Interviewer: Near the end of one target helix sits an isoleucine that both the strands and the helix of our minibinder lean on. What are the two proteins?

The target is GDP-mannose 4,6-dehydratase from Alphaproteobacteria: MHEPLDETALLDPTSTYAASKAAADLMIGQMVRDGLRAIRFCPFNHTGPGQTEAFVTPAFAAQIARIEAAQQPPVVRVGNLEALRDFLDVRDVVEAYVQGIVRPNLPSGAIYNIASGVPRRIADILYSLLAQARVAITVEADAARMRPNDTPLAIGSSSRAAVDLGWRPRITWEATLADTLAYWRSKIASEHS

The 63-residue starting binder is: MEIVRIDDEVTLYIIILKEDDPDEYIVIVIKPGGVVLIPFHKEDEYERRLLIERLREKLRELR

Predicted starting complex, target first:
């Protein structure tokens, strides 16, 4: 299990791209010294109702909803199920942003990770959604959906957001998945009518 | 660049950075007392709409 990253982890660049991001952070820091009052957010992976099928969780939910509506054979095609990501609900992430905007007197130059701190395996997301399906569904690997797992696992620490914004994730992961499936059930039903 | 006024004091400036990172852009929120920088994914239109909606609702509650 990887240790959670705090906001300082972004200051040790080992590539030209990472060095460009670190340079932007240093420029923002200098602008703050020059009198700019600025804060930044660093959200981790997030999902929920309303996201497109370009993202893995909605893609699973959409396939399940189509299968239930007899628009697809009862087979969900999947890629790499062993990948791990720090996921939380998009609605909780948005609430952190709202708090950053409306709260007075936040520390100038603050950077806030917005994360669950919980690694979630893609397989576990899929099987949690399948447990809610109304019909029997088979899972099959699909070579076209296989992607190299070239993103290192990053788990975020959001303790600064907790202290300064009073923020914590409030939506349970089970609710996130259930609400995402409900969204796609409704969307598919409306397209059919 | 897209500009979204929330109220008399809060404005979102949506800046799409296309050259080196086509999947990300930055929202700059100008508010009394400073700015807030929020990264977005290119396909997060729902997240952006939700932010605007929730922010308008919250600011009305505070007034």
């Amino acid at each position: 299990m990887h240790e959670p990253l705090d906001e300082t982890a972004l200051l040790d660049p080992t590539s030209t791209y990472a060095a460009s991001k670190a340079a932007a952070d240093l420029m923002i820091g200098q602008m703050v010294r020059d009198g700019l009052r600025a804060i930044r957010f660093c959200p981790f992976n997030h999902t929920g109702p309303g996201q497109t099928e370009a993202f893995v969780t909605p893609a699973f939910a959409a396939q399940i909803a189509r299968i239930e509506a007899a628009q697809q054979p009862p087979v969900v095609r999947v890629g790499n199920l062993e990948a791990l990501r720090d996921f939380l609900d998009v609605r909780d992430v948005v609430e952190a942003y709202v708090q950053g905007i409306v709260r007075p007197n936040l520390p100038s130059g603050a950077i806030y990770n917005i994360a669950s701190g919980v690694p979630r395996r893609i397989a576990d997301i899929l099987y949690s959604l399948l447990a809610q399906a109304r019909v029997a569904i088979t899972v099959e690997a699909d070579a076209a959906r296989m992607r190299p797992n070239d993103t290192p696992l990053a788990i975020g620490s959001s303790s600064r957001a907790a202290v300064d914004l009073g923020w914590r994730p409030r939506i349970t992961w089970e609710a996130t998945l259930a609400d995402t499936l409900a969204y796609w059930r409704s969307k598919i039903a409306s397209e059919h009518s | 660049m897209e500009i979204v006024r929330i109220d008399d004091e809060v404005t979102l400036y949506i800046i799409i950075l296309k050259e080196d990172d086509p999947d990300e852009y930055i929202v700059i929120v100008i508010k009394p007392g400073g700015v807030v920088l929020i990264p977005f994914h290119k396909e997060d239109e729902y997240e952006r709409r939700l932010l605007i909606e929730r922010l308008r609702e919250k600011l009305r509650e505070l007034r």

Designer: That isoleucine is the target's I101. The binder's fourth strand pairs with target strand R37 to F41, while its helix lies along target V90 to V102. All structures and binding effects here are computational estimates, with nothing measured. Each trial mutates the template, the best binder so far.

Interviewer: What happens with I28→T and E43→F?

Designer: Strand residue I28 has no steady target contact, while loop residue E43 hydrogen-bonds to target T52 and rests against A54 and F55. This is a better predicted binder and becomes the template. Neither new residue holds a contact, but binder P22 and K42 now meet target F55, so the benefit may be indirect.

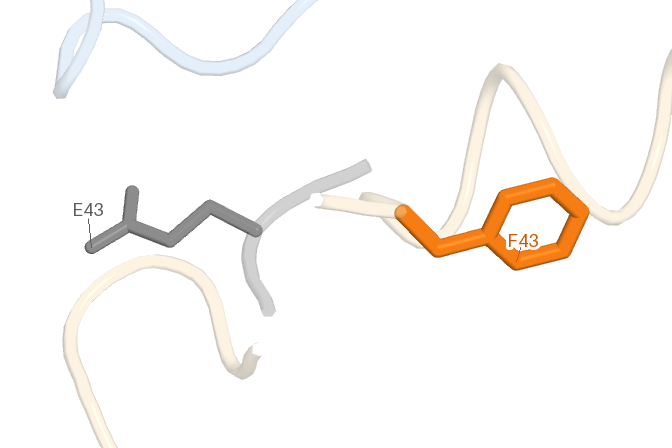
E43→F, with no target residue near enough to draw; close-ups show old side chains gray, new ones orange and target residues blue. Each close-up shows one of several predicted models, with close polar atoms joined by dashes; a bond that most other predictions lack is treated as absent in the text.

Interviewer: And V36→A, P39→A, L50→Y and L51→F?

Designer: On the fourth strand, V36 packs against target I39, F41 and I101, and P39 grazes F41. Helix residues L50 and L51 share target V94. The result is expected to be a much weaker binder. A36 loses the valine's packing, F51 reaches further along the target helix, and the strand's backbone bond to target F41 disappears. Lost packing and crowding may both contribute.

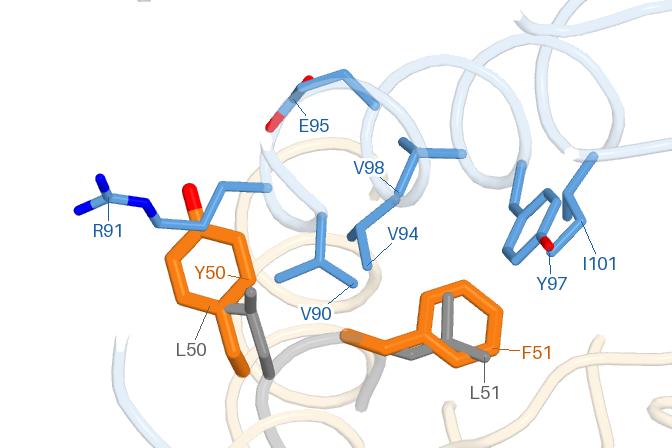
L51→F and L50→Y beside target R91, V94, Y97, V98 and I101.

Interviewer: What about Y13→F with L37→E?

Designer: Y13, on the second strand, makes no steady contact. L37 packs against target I28 and R40 and pairs its backbone with I39 and F41. The pair gives a poorer predicted binder. E37 keeps the pairing but loses target I28, a possible cost, though neither mutation is isolated.

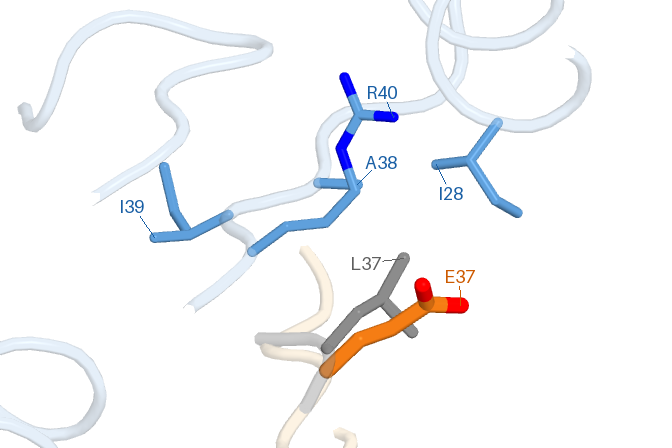
L37→E with target I28, A38, I39 and R40.

Interviewer: Next, K42→F and Y46→I?

Designer: Loop residue K42 touches target F55. Helix residue Y46 covers target P49 and G50, hydrogen-bonding to the P49 backbone. This is expected to be a weaker binder. F42 makes no steady contact and I46 keeps only G50; a flat ring probably covers that loop better.

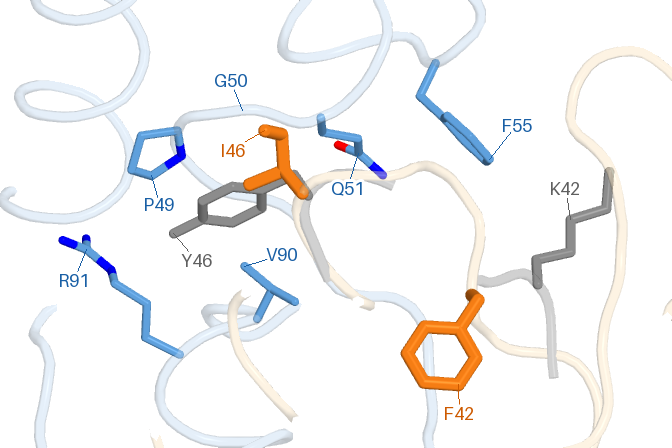
Y46→I and K42→F near target P49, G50 and F55.

Interviewer: How do V36→F and R54→Q fare?

Designer: V36 sits in its hydrophobic patch, and helix residue R54 touches target V94 and forms a salt bridge with E95. They make a far poorer predicted binder. F36 retains only target I39, and Q54 loses the bridge. Poor fit, the missing charge or both could be responsible.

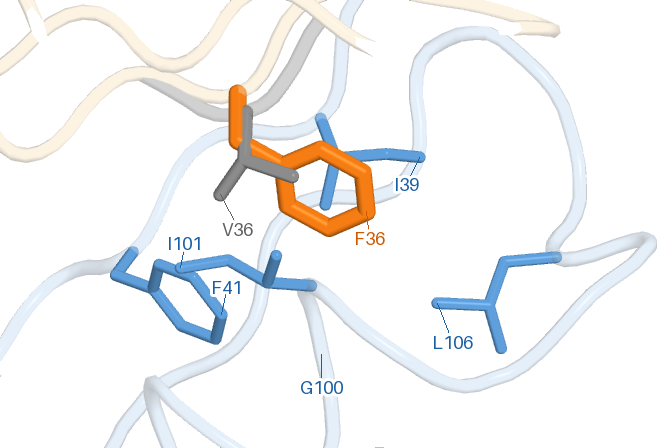
V36→F among target I39, F41 and I101.

Interviewer: And E24→A with E47→R?

Designer: Strand residue E24 hydrogen-bonds to target Y17. Helix residue E47 hydrogen-bonds to target H46 and touches V90. The variant is expected to be a much weaker binder. Both replacements still pack but lose those hydrogen bonds, which plausibly explains the drop.

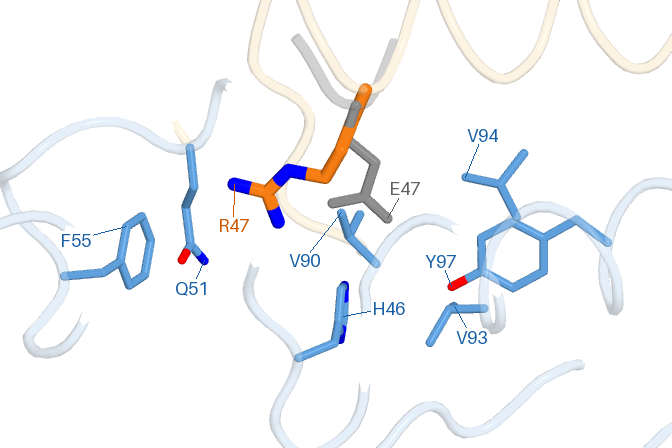
E47→R near target H46, V90 and Y97.

Interviewer: What of I15→P, L17→P, L37→E and F43→K?

Designer: Loop residues I15, L17 and F43 have no steady contacts, and L37 lies against target I28 and R40. This is a better predicted binder, so all four mutations enter the template. E37 keeps that packing, despite the like charge of nearby target D25, and K43 skims target T52, A54 and F55. Binder V10 now reaches target I101, and K31 bonds to its backbone. The prolines may stiffen the binder, but no single mutation can take credit.

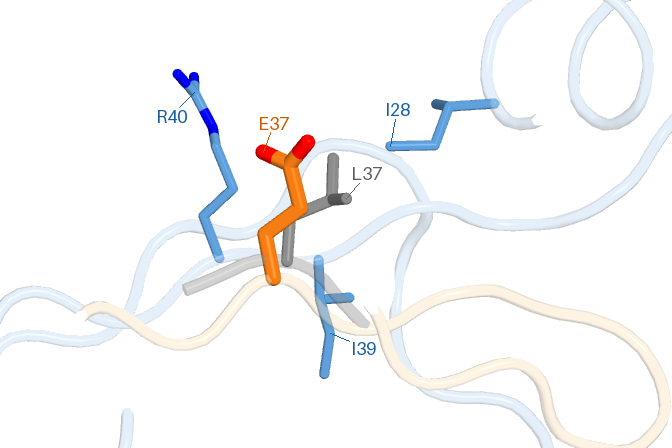
L37→E against target I28, I39 and R40.

Interviewer: Then M1→P, P15→K, K31→Y and E47→M?

Designer: M1 and P15 lack steady contacts. Strand residue K31 bonds to the backbone of target I101 and R103, and E47 to target H46. A far poorer predicted binder results. Y31 switches to target R37, while M47 spreads over the target helix without bonding to H46. Extra packing apparently cannot replace those polar anchors.

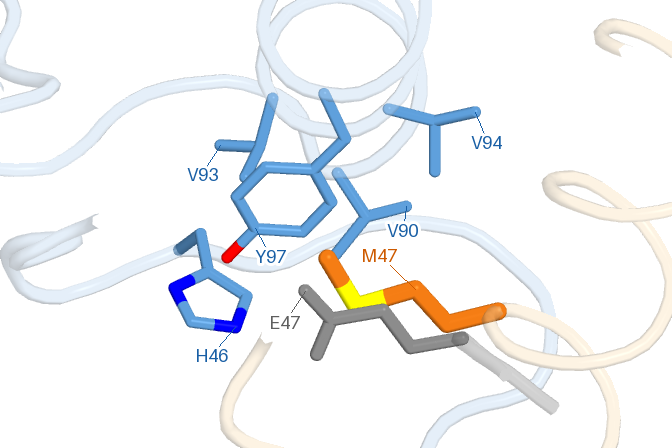
E47→M with target H46, V90, V93, V94 and Y97.

Interviewer: How about G34→L, V35→I, Y46→F and L51→A?

Designer: G34 grazes target R37, V35 pairs with the target strand, Y46 covers target P49 and G50, and L51 touches target V94. This is a comparable predicted binder, and the template stays. L34 and I35 add packing, F46 still covers the loop, and A51 still reaches V94. Binder K31 loses some contact, so gains and losses may cancel.

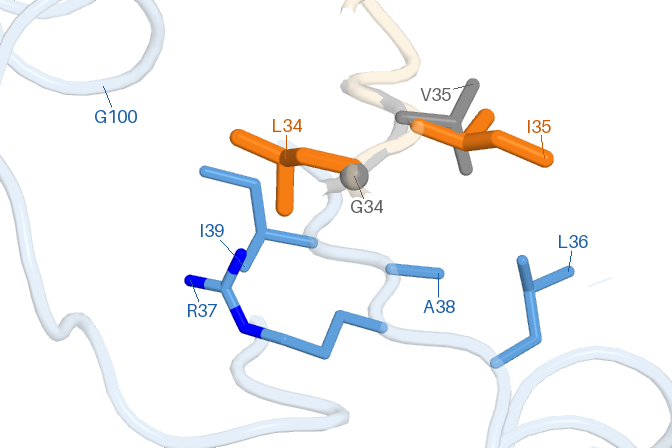
V35→I and G34→L along target L36, R37, A38 and I39.

Interviewer: And V10→F with P39→V?

Designer: V10, on the second strand, touches target I101, and P39 packs against target F41 and P43. Together they are expected to give a weaker binder. F10 keeps its contact, while V39 trades packing for a backbone bond to F41. Proline's ring may suit that spot better.

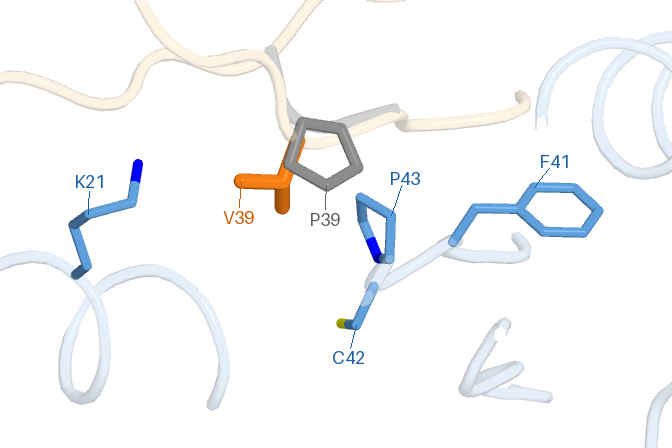
P39→V beside target F41, C42 and P43.

Interviewer: What do E24→I, K31→H, K43→R and E47→K do?

Designer: E24 now only brushes target Y17, K43 skims the target loop, and K31 and E47 make their hydrogen bonds. The design is expected to be about as strong a binder, leaving the template unchanged. H31 still bonds to the target I101 backbone, and K47 bonds to target H46 and Y97. At 47, that H46 bond seems more important than charge.

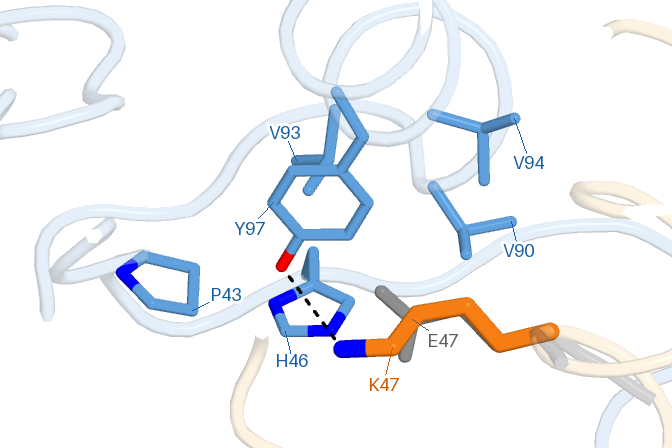
E47→K among target H46, V90, V94 and Y97.

Interviewer: Next come D21→P, Y25→F, G34→M and E37→R.

Designer: Loop residue D21 has no steady contact, strand residue Y25 grazes target Y17, G34 grazes target R37, and E37 sits near target D25. This is a poorer predicted binder. R37 on the binder removes the like-charge pairing and M34 adds packing, yet binder F25 and P22 lose target Y17. The contacts offer no clear cause.

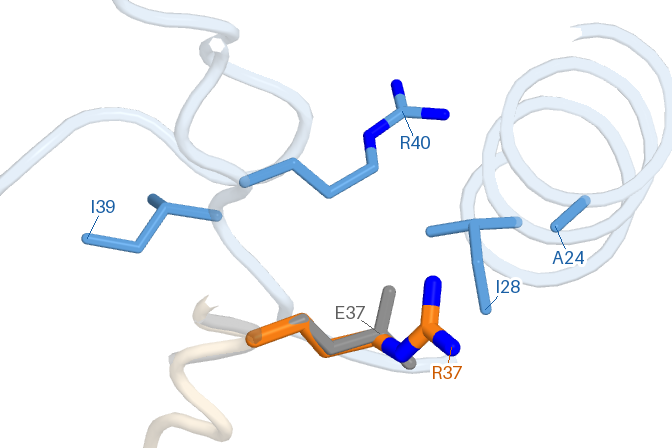
E37→R near target A24, I28, I39 and R40.

Interviewer: And P15→Y, I30→V, E47→L and K58→F?

Designer: P15 and strand residue I30 make no steady contact. E47 bonds to target H46, and helix residue K58 lies against target V98 and V102. The outcome is a poorer predicted binder. F58 keeps those partners, but L47 cannot hydrogen-bond, and binder L62 leaves target V102. The missing H46 bond is again a suspect.

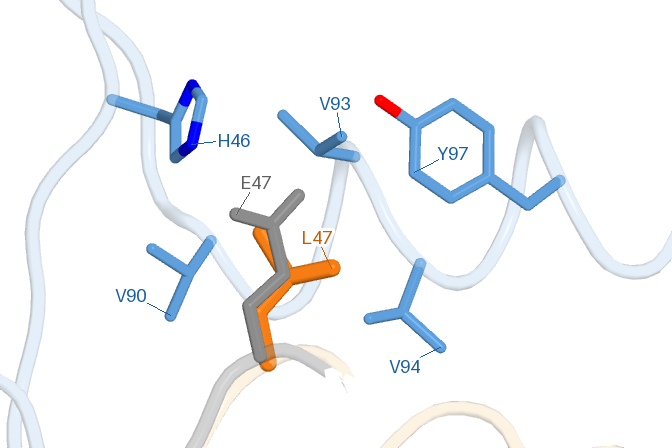
E47→L with target H46, V90 and V94.

Interviewer: What about E37→S, I38→R, K43→L and D44→T?

Designer: E37 pairs with the target strand, and its neighbor I38 packs against target Y97. K43 skims the target loop, where D44 bonds to Q51 and touches F55. This is expected to be a far weaker binder. The pose shifts, S37 loses the pairing, and R38 leaves Y97. A charge at that hydrophobic position may dislodge the strand.

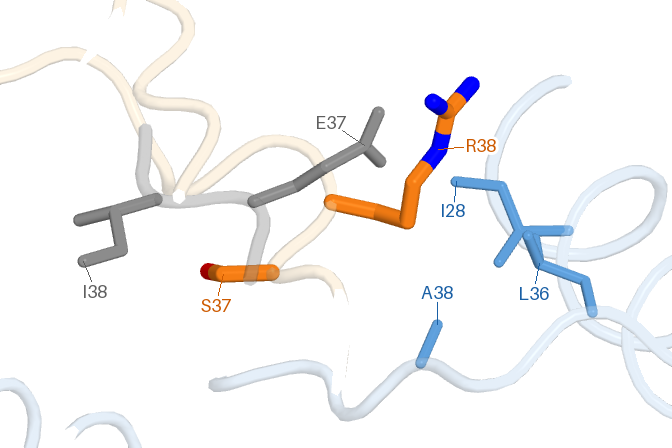
I38→R and E37→S near target I28, L36 and A38.

Interviewer: And P15→E with L51→N?

Designer: P15 has no steady partner, and L51 rests on target V94. They yield a much poorer predicted binder. N51 still touches V94, but binder D44 loses its bond to target Q51. A polar amide probably suits this greasy surface badly, though removing the proline could also matter.

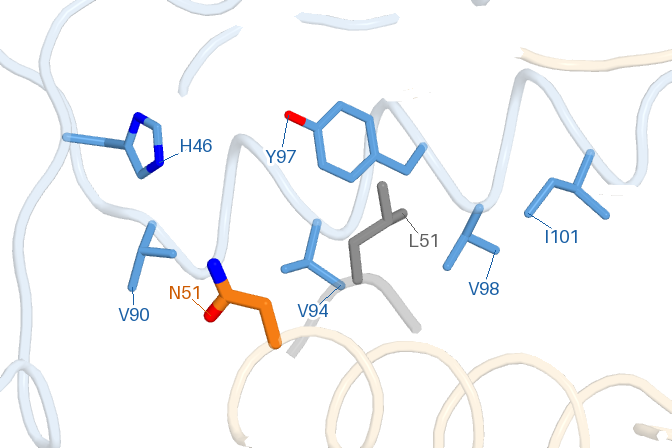
L51→N facing target V94, Y97, V98 and I101.

Interviewer: How do K18→R, E37→L, K43→E and L51→K turn out?

Designer: Loop residue K18 has no steady contact. E37 lies against target I28 and R40, K43 skims the target loop, and L51 meets target V94. The combination is expected to be a much weaker binder. L37 keeps the strand contacts, but K51 reaches toward target H46 and the pose shifts. A charge at 51 is a plausible cause.

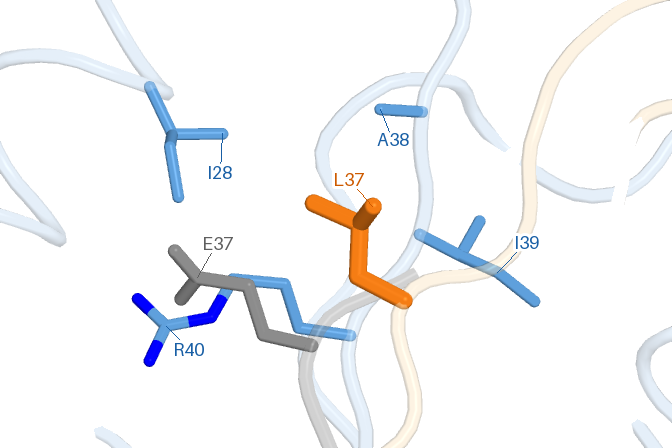
E37→L beside target I28, A38, I39 and R40.

Interviewer: And K18→R with L50→W?

Designer: K18 lacks a steady partner, and L50 packs against target R91 and V94. This is an equivalent predicted binder, so the template stands. W50 keeps both contacts, suggesting room for bulk there.

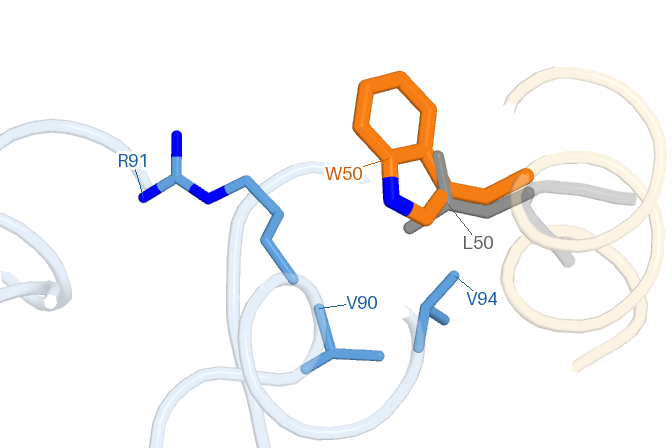
L50→W against target V90, R91 and V94.

Interviewer: Which design is best overall?

Designer: The template from trial seven, a far better predicted binder than the start, with a confidently modelled interface. It carries I15→P, L17→P, I28→T, L37→E and E43→K: MEIVRIDDEVTLYIPIPKEDDPDEYIVTVIKPGGVVEIPFHKKDEYERRLLIERLREKLRELR

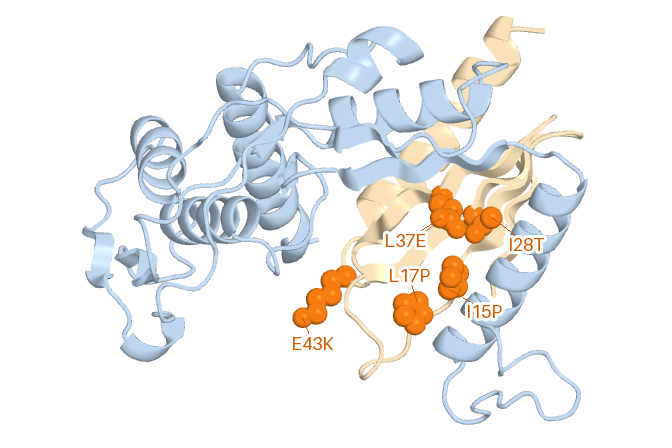
The final complex, target pale blue and binder pale orange, with side chains that differ from the start as orange spheres.

Interviewer: So what does this target want?

Designer: The predictions favor a binder strand paired with target R37 to F41, with valine at 36, a hydrophobic residue at 38 and proline at 39. On the binder helix, they favor an aromatic at 46, a hydrogen-bonding partner for target H46 at 47, a modest nonpolar residue at 51 and arginine at 54 facing target E95. Position 31 should bond to the target I101 backbone, while 50 tolerates bulk. They disfavor resizing 36, putting charge at 38, making 51 polar and trading hydrogen bonds for extra packing. Since the mutations come in groups, each preference remains an inference.